Target, Carrier domain-containing protein from Actinomycetes: MTSSVHSQDVREFVLSTLATEMNVPIDRDSLTDDSPIGTSGIDLESLSLVELTLRLERQFEVKIPDSDIEAIGAMTLGQLVDDIVRRRAAA

Starting nanobody binder, numbered sequentially rather than by an antibody scheme: EVQLVESGGGVVQPGGSLRLSCAASGFTVDSSSAYWYRQAAGIERELIASIVPRGAQIYVDSVKGRFTISRDNSENTMYLQMNSLRAEDTGLYYCAAVTYDDDSNQYYKYWGQGTLVTVSS

Modelled complex:
């Protein structure tokens, strides 16, 4: 049975995973939902973005095809969180 | 300070059951993501189950239907109920939790000491 997924849980998973599993420096107080995932914000490199999406797929039981990864890299933190919630609801 | 203390490991026959406990102090389990990992001899530690603050539970295929992660917020404790145990479930079982520390503005992952589960006839 699929459990509902809240945006706060997704957001905390993204930030904590970057910080504790992927060694990406994260200062939660300096980030907003408008913070880019890419170069001008969190600054995820391509391999880190792939790793993050694999972990999101596993954690929230969602599908993120390889063809979506470039678009995800162009998102803000808030957009990424909303995208995962949307994918979970469609599953 | 944050501490996680596992208990409940032991020796059990194939097909048996064990319930592992992970007692937490220094943070509230109802607001944290919690994880169970296992490590068999000669193998890297592997994630087997997780639970998010709002109760979604995720399992790897090898334990689905046999193991259940849960938490009791009144006891500030997380559990792993392990049923239908097999020899390949033998290993050291760790709980982990991820917290955000307001003072340092950082996320931290904390580990318990591990509790040994041996499934042997």
């Amino acid at each position: 049975m699929t459990s509902s997924v809240h945006s706060q849980d997704v957001r905390e998973f993204v930030l904590s995973t970057l910080a504790t599993e992927m060694n990406v420096p994260i200062d939660r107080d300096s980030l907003t939902d408008d913070s880019p995932i890419g170069t001008s914000g969190i600054d995820l490199e391509s391999l880190s973005l792939v790793e993050l999406t694999l972990r999101l797929e596993r954690q929230f039981e969602v599908k993120i095809p390889d063809s979506d990864i470039e678009a995800i890299g162009a998102m803000t933190l808030g957009q990424l969180v909303d995208d995962i919630v949307r994918r979970r609801a469609a599953a | 300070e944050v501490q996680l203390v596992e208990s409940g490991g032991g020796v059990v026959q194939p097909g048996g059951s064990l319930r592992l406990s992970c007692a937490a102090s220094g943070f509230t389990v109802d607001s944290s993501s919690a994880y169970w990992y296992r490590q068999a001899a000669g193998i890297e530690r592997e994630l087997i189950a997780s639970i998010v603050p709002r109760g979604a539970q995720i399992y790897v295929d090898s334990v689905k239907g046999r193991f259940t992660i849960s938490r009791d917020n009144s006891e500030n404790t997380m559990y792993l109920q392990m049923n239908s145990l097999r020899a390949e479930d033998t290993g050291l079982y760790y709980c982990a939790a991820v917290t955000y520390d307001d003072d340092s503005n950082q996320y931290y992952k904390y580990w318990g000491q591990g509790t040994l589960v041996t499934v042997s006839s």

All structures and outcomes here were predicted computationally, and none has been checked by experiment.

## Step 1: R54S

In the binder's CDR2 loop, R54 lay against target H6, Q8 and D9, with a hydrogen bond to Q8 and a salt bridge to D9. Swapping in R54S was predicted to make a stronger binder, and the variant became the working design.

The serine hydrogen-bonded to target D9 through both side chain and backbone. Elsewhere, binder L47 met target Q59 and binder I58 met target V5, while binder Y107 left target I26. The loop may have settled differently, but the contacts do not clearly explain why giving up a salt bridge paid off.

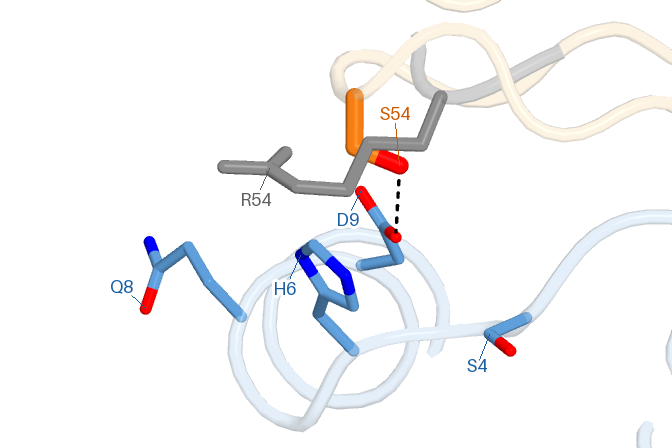
R54S beside target S4, H6, Q8 and D9, with the old side chain in gray, the new one in orange and target residues in blue. Here and below, any dashes link polar atoms that lie close in one sampled model; the discussion ignores those that don't recur across predictions.

## Step 2: Q57T and N105G

Binder Q57, in CDR2, made a backbone hydrogen bond to target S3, and binder N105, in CDR3, hydrogen-bonded to target D27. Applied together, Q57T and N105G were predicted to be detrimental to binding and were dropped.

Both new residues only grazed the target, and the packing gained in step 1 disappeared. The lost hydrogen bonds could have mattered, but this step could not separate the mutations.

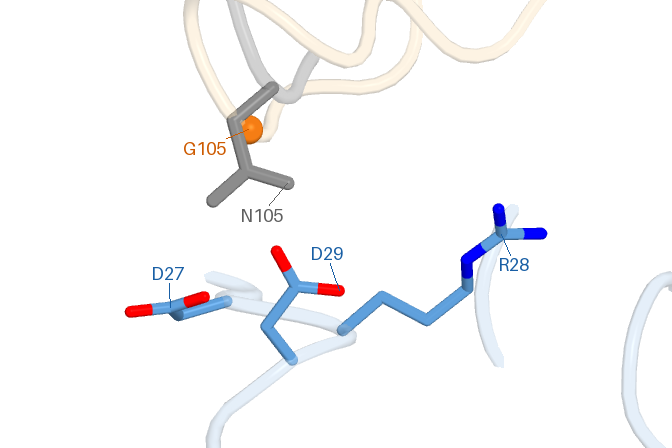
N105G near target D27, R28 and D29.

## Step 3: Y100N

Binder Y100, in CDR3, rested against target R28. When Y100N was put into the binder, predicted affinity fell, so the tyrosine stayed.

Asparagine still touched target R28, but probably offered the arginine a poorer surface than a broad aromatic ring. New contacts elsewhere with target D29 and E12 came alongside the loss of CDR2 contacts with target S3 and V5.

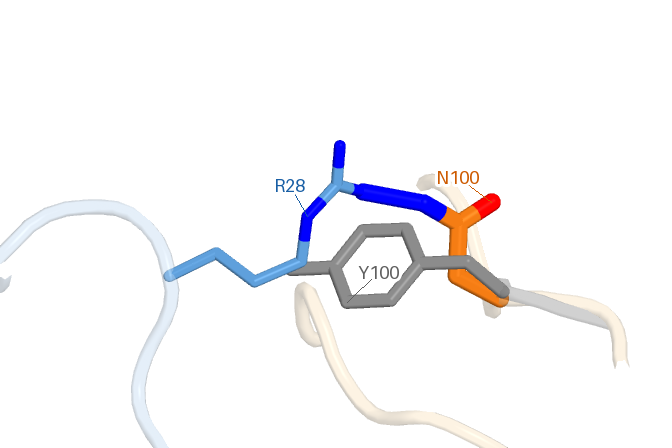
Y100N beside target R28.

## Step 4: I58V

Binder I58, in CDR2, packed against the hydrophobic target residues V5 and F60. The I58V change seemed to hurt modelled binding and was not kept.

Valine touched target Q59 instead, and binder Q57 lost its backbone hydrogen bond to target S3. One carbon smaller than isoleucine, valine probably could not reach the same nonpolar surface.

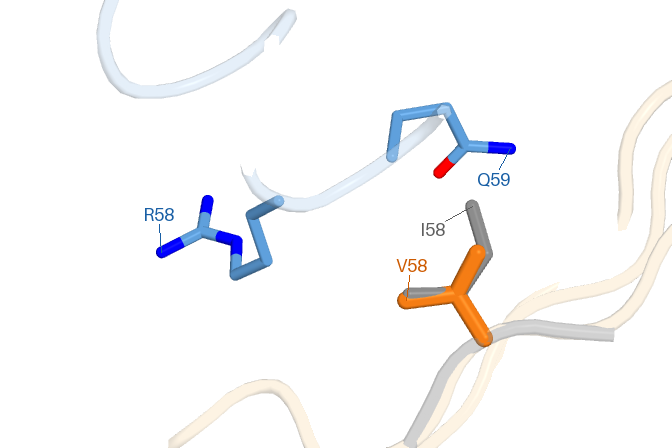
I58V near target R58 and Q59, with the old binder laid onto the new pose.

## Step 5: Y100L and Y107M

Binder Y100 and Y107, both in CDR3, leaned on target R28. Y107 also covered target L15, S16 and A19 and hydrogen-bonded to target E12 and R28. Swapping in Y100L and Y107M gave a far weaker binder in the prediction, and both tyrosines were retained.

The variant could not be placed on the target with confidence, so its contacts were unknown. Leucine and methionine are hydrophobic but lack the ring and hydroxyl, suggesting that at least one of these positions needed more than a greasy side chain.

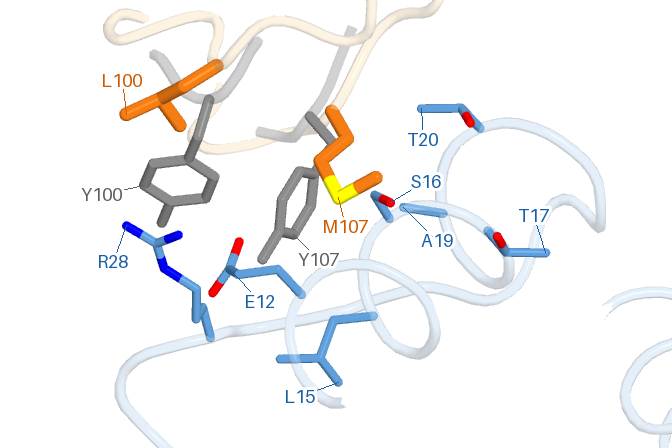
Y107M and Y100L laid onto the earlier design's pose, with target E12, L15, S16, T17, A19, T20 and R28.

## Step 6: V52F

Binder V52, in CDR2, touched only target D9. Applied to this binder, V52F was predicted to benefit binding, and it joined the working design.

Phenylalanine kept that contact and reached on to target Q59 and F60, probably filling space that valine had left empty. Binder I58 gained packing with target R88, as did binder Y107 with target E12 and I26, although binder S54 lost its backbone hydrogen bond to target D9.

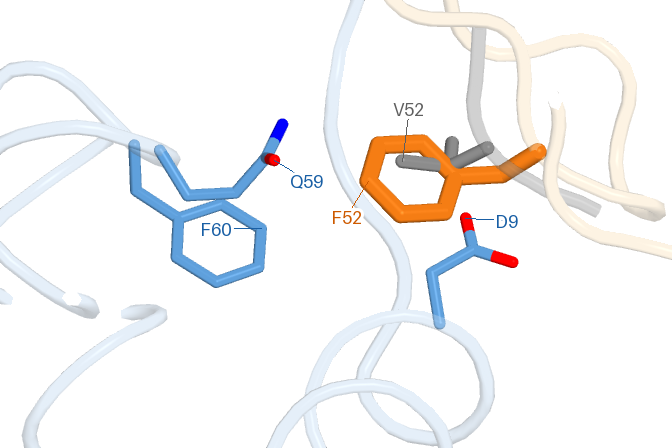
V52F among target D9, Q59 and F60.

## Step 7: F52Y and Y59N

Binder F52 sat against target D9, Q59 and F60, while binder Y59, also in CDR2, merely brushed target E61. When F52Y and Y59N went in, predicted affinity fell sharply, and neither was kept.

Binder Y52 still packed against target D9 and F60 but traded its packing against target Q59 for a hydrogen bond. Binder N59 stayed at the fringe. Position 52 was the likelier culprit, being more involved in the interface, though a paired change could not establish that.

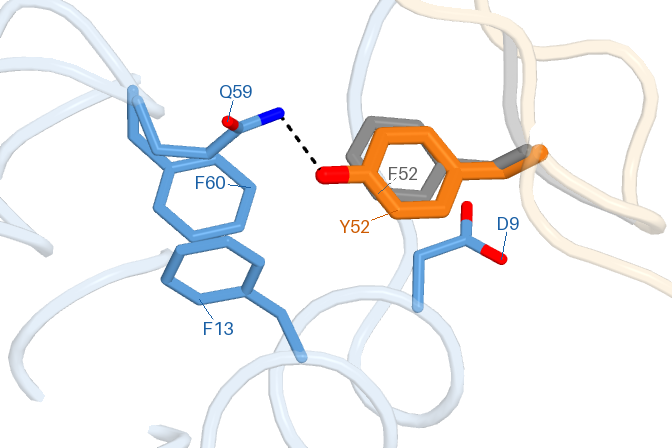
F52Y with target D9, F13, Q59 and F60.

## Step 8: Y35L and Y107H

Binder Y35, in CDR1, made only glancing contact with target F13 and Q59. Binder Y107 lay across target E12, L15, S16, A19, I26 and R28 and hydrogen-bonded to E12. The Y35L and Y107H changes seemed to hurt predicted binding badly and were discarded.

No reliable bound arrangement emerged. The smaller, more polar histidine may have covered the patch poorly, but binder Y35 could also have been supporting the nanobody's own structure.

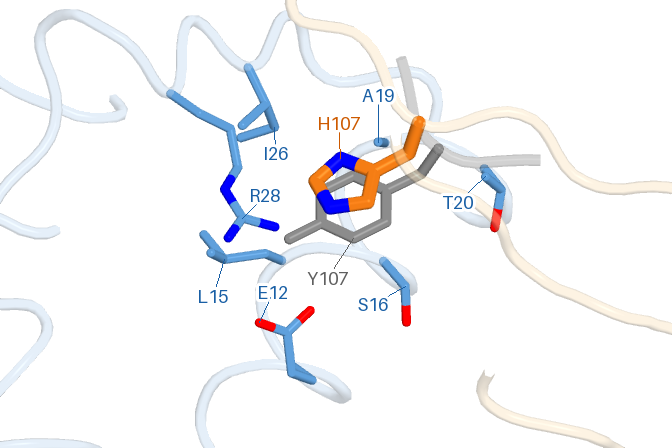
Y107H with target E12, L15, S16, A19, T20, I26 and R28.

## Step 9: F52W and D102G

Binder F52 contacted target D9, Q59 and F60, and binder D102, in CDR3, formed a salt bridge with target R28. Swapping in F52W and D102G was predicted to weaken the binder, so the working design stood.

Tryptophan kept the old contacts and added target F13, but glycine had no lasting contact. Packing with target R88 and I26 was lost, and binder K64 came near the similarly positive R88. The missing salt bridge, the bulkier ring or that repulsion could each have contributed.

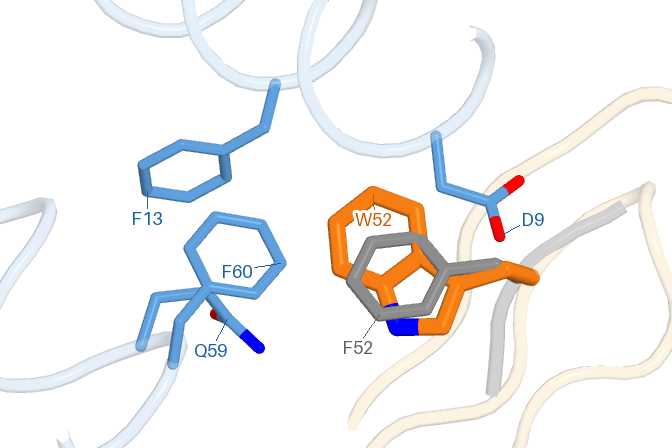
F52W with target D9, F13, Q59 and F60.

## Step 10: Y107W

Binder Y107 combined broad packing, from target E12 across to R28, with a hydrogen bond to E12. Applied alone, Y107W was predicted to be detrimental to binding and was set aside.

Tryptophan still covered target L15, S16, A19, I26 and R28, but neither packed against target E12 nor bonded to it. Tyrosine's advantage probably lay in presenting a hydroxyl to that glutamate while its ring lay on the helix.

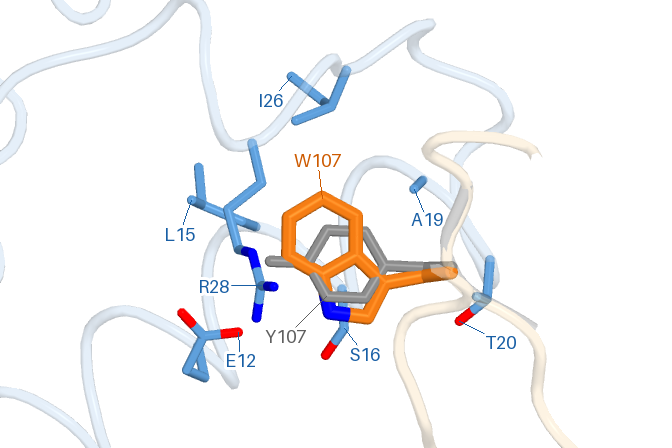
Y107W with target E12, L15, S16, A19, T20, I26 and R28.

## Step 11: F52Y

Binder F52, packed against target D9, Q59 and F60, was now mutated on its own. With F52Y in the binder, computed affinity dropped steeply, and phenylalanine stayed. This mutation was therefore enough to produce a loss like that in step 7.

Tyrosine again hydrogen-bonded to target Q59 instead of packing against it, and binder I58 lost target R88. A new hydrogen bond need not be a gain: the hydroxyl may have crowded the site, or given up better bonds to water.

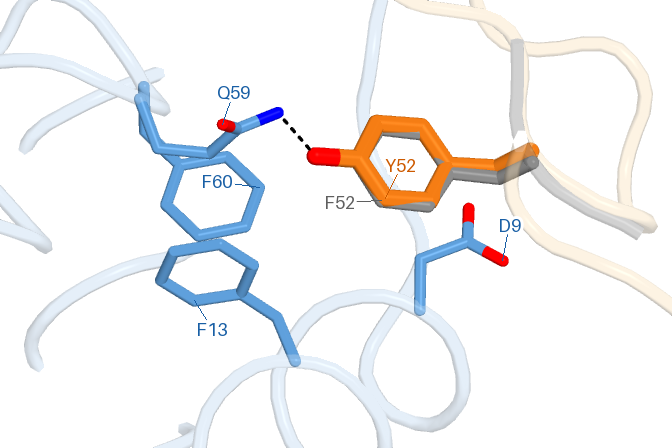
F52Y beside target D9, F13, Q59 and F60.

## Step 12: S50T and S54N

In CDR2, binder S50 hydrogen-bonded to target Q59, while binder S54 touched target H6 and hydrogen-bonded to target D9. The S50T and S54N changes appeared to do severe harm to modelled binding and were rejected.

The predicted placement was too uncertain to yield contacts. Position 54 had already accommodated arginine, so size alone was an unlikely problem there. Threonine's extra methyl might have crowded position 50, but neither mutation was tested separately.

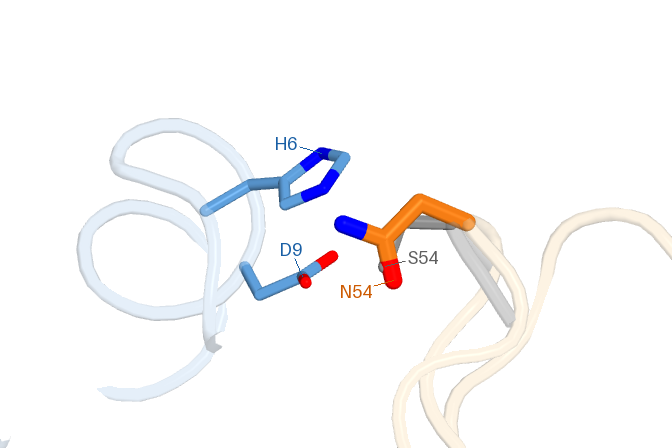
S54N laid onto the earlier design's pose, near target H6 and D9.

## Step 13: I58H

Binder I58 now lay against target F60 and R88. Swapping in I58H left a binder predicted to be much weaker, and isoleucine was retained.

No trustworthy complex was obtained. Together with the valine result, this suggested that the position needed a hydrophobic side chain with isoleucine's reach, for which a flat, polar ring was a poor substitute.

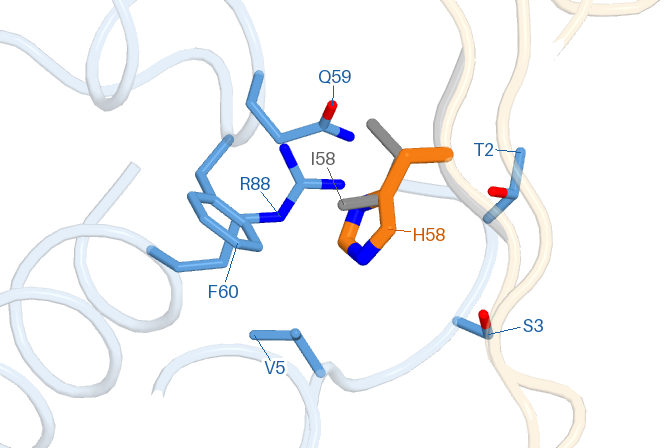
I58H laid onto the earlier design's pose, with target T2, S3, V5, Q59, F60 and R88.

## Step 14: N105G

Binder N105 hydrogen-bonded to target D27. Applied by itself, N105G was predicted to be about neutral for binding, and the working design was unchanged.

Glycine only skimmed target I26, and contacts of binder Q57 with target S3 and binder Y107 with target I26 lapsed. The bond to target D27 was apparently dispensable. This pointed toward Q57T as the problem in step 2, though the working design had changed since then.

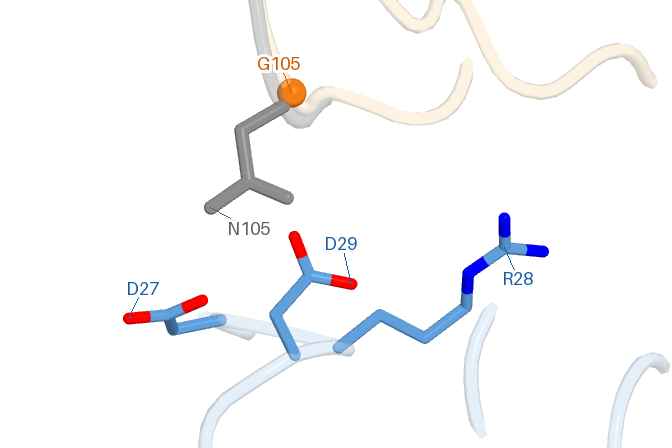
N105G beside target D27, R28 and D29.

## Step 15: S33I and S54R

Binder S33, in CDR1, had no consistent contact with the target, while binder S54 touched target H6 and hydrogen-bonded to target D9. When S33I and S54R were put in, predicted affinity rose, and both were carried forward.

Isoleucine packed against target E12 and F13. The restored arginine lay along target H6, Q8 and D9, with a hydrogen bond to Q8 and both a salt bridge and a backbone hydrogen bond to D9. Binder V98 gained target S16, while binder L47 left target Q59. Since serine had beaten arginine in step 1, the new hydrophobic packing was a plausible source of the gain, but arginine might also have fitted better in its changed surroundings. Neither could be credited alone.

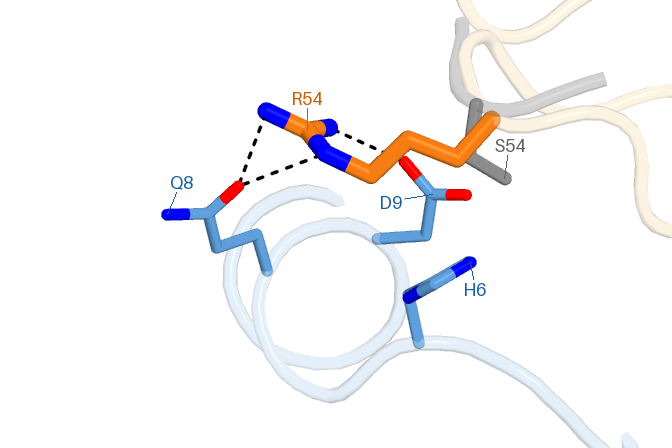
S54R beside target H6, Q8 and D9.

## Step 16: D30S

Binder D30, in CDR1, made no lasting contact with the target. The D30S change seemed to do essentially nothing to predicted binding and was not adopted.

Serine did not engage the target either, so the position probably lay too far from the interface for its charge to matter.

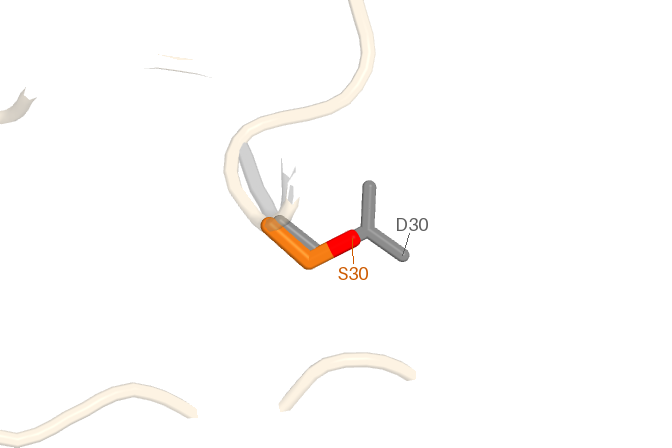
D30S, with no target residue close enough to be drawn.

## Step 17: A56K

Binder A56, in CDR2, sat against target V5. Swapping in A56K was predicted to give a weaker binder, so alanine remained.

Lysine packed against target S4 and V5 and hydrogen-bonded to the backbone of target S3, but it also brought a positive charge near target R88. That repulsion may have outweighed the added contacts.

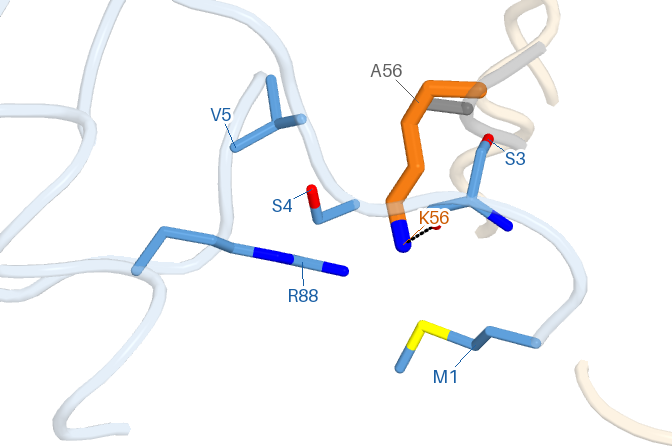
A56K with target M1, S3, S4, V5 and R88.

## What this target wants from a binder

The best design came from step 15 and was predicted to bind far better than the start. With position 54 back to arginine, it differed only by S33I and V52F.

Final sequence: EVQLVESGGGVVQPGGSLRLSCAASGFTVDSSIAYWYRQAAGIERELIASIFPRGAQIYVDSVKGRFTISRDNSENTMYLQMNSLRAEDTGLYYCAAVTYDDDSNQYYKYWGQGTLVTVSS

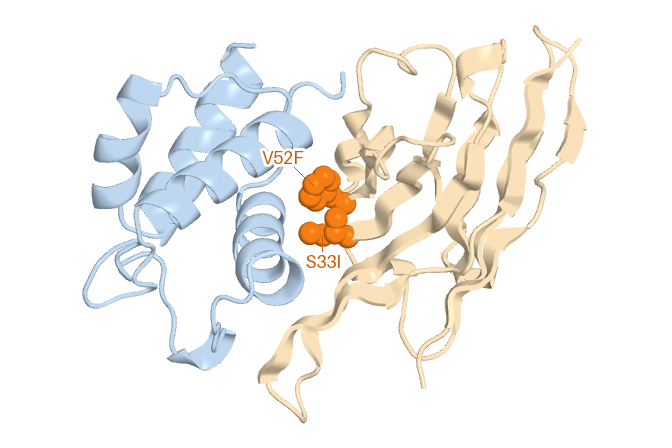
The whole final complex, with the target in pale blue, the binder in pale orange and side chains that differ from the start as orange spheres.

The predictions favored well-fitted hydrophobic side chains in the binder's CDR1 and CDR2: phenylalanine at 52 against target D9, Q59 and F60, isoleucine at 58 against target F60 and R88, and a small alanine at 56 against target V5. Isoleucine at 33, against target E12 and F13, was favored together with arginine at 54. Both arginine and serine at 54 could bond to target D9, and the best design kept serine at 50 bonded to target Q59.

In CDR3, they favored tyrosine at 107, lying on the target helix and bonding to its E12, and tyrosine at 100 against target R28. The best design also paired opposite charges: binder D102 with target R28, binder K109 with target E21 and, from the framework, binder K64 with target E61. None of these salt bridges was tested in isolation.

The changes to avoid in the binder, according to the predictions, were a hydroxyl on the ring at 52, a shorter or polar residue at 58, a lysine at 56 near target R88, and the tested replacements for Y100 and Y107. Binder positions 30 and 105 appeared to leave room for variation.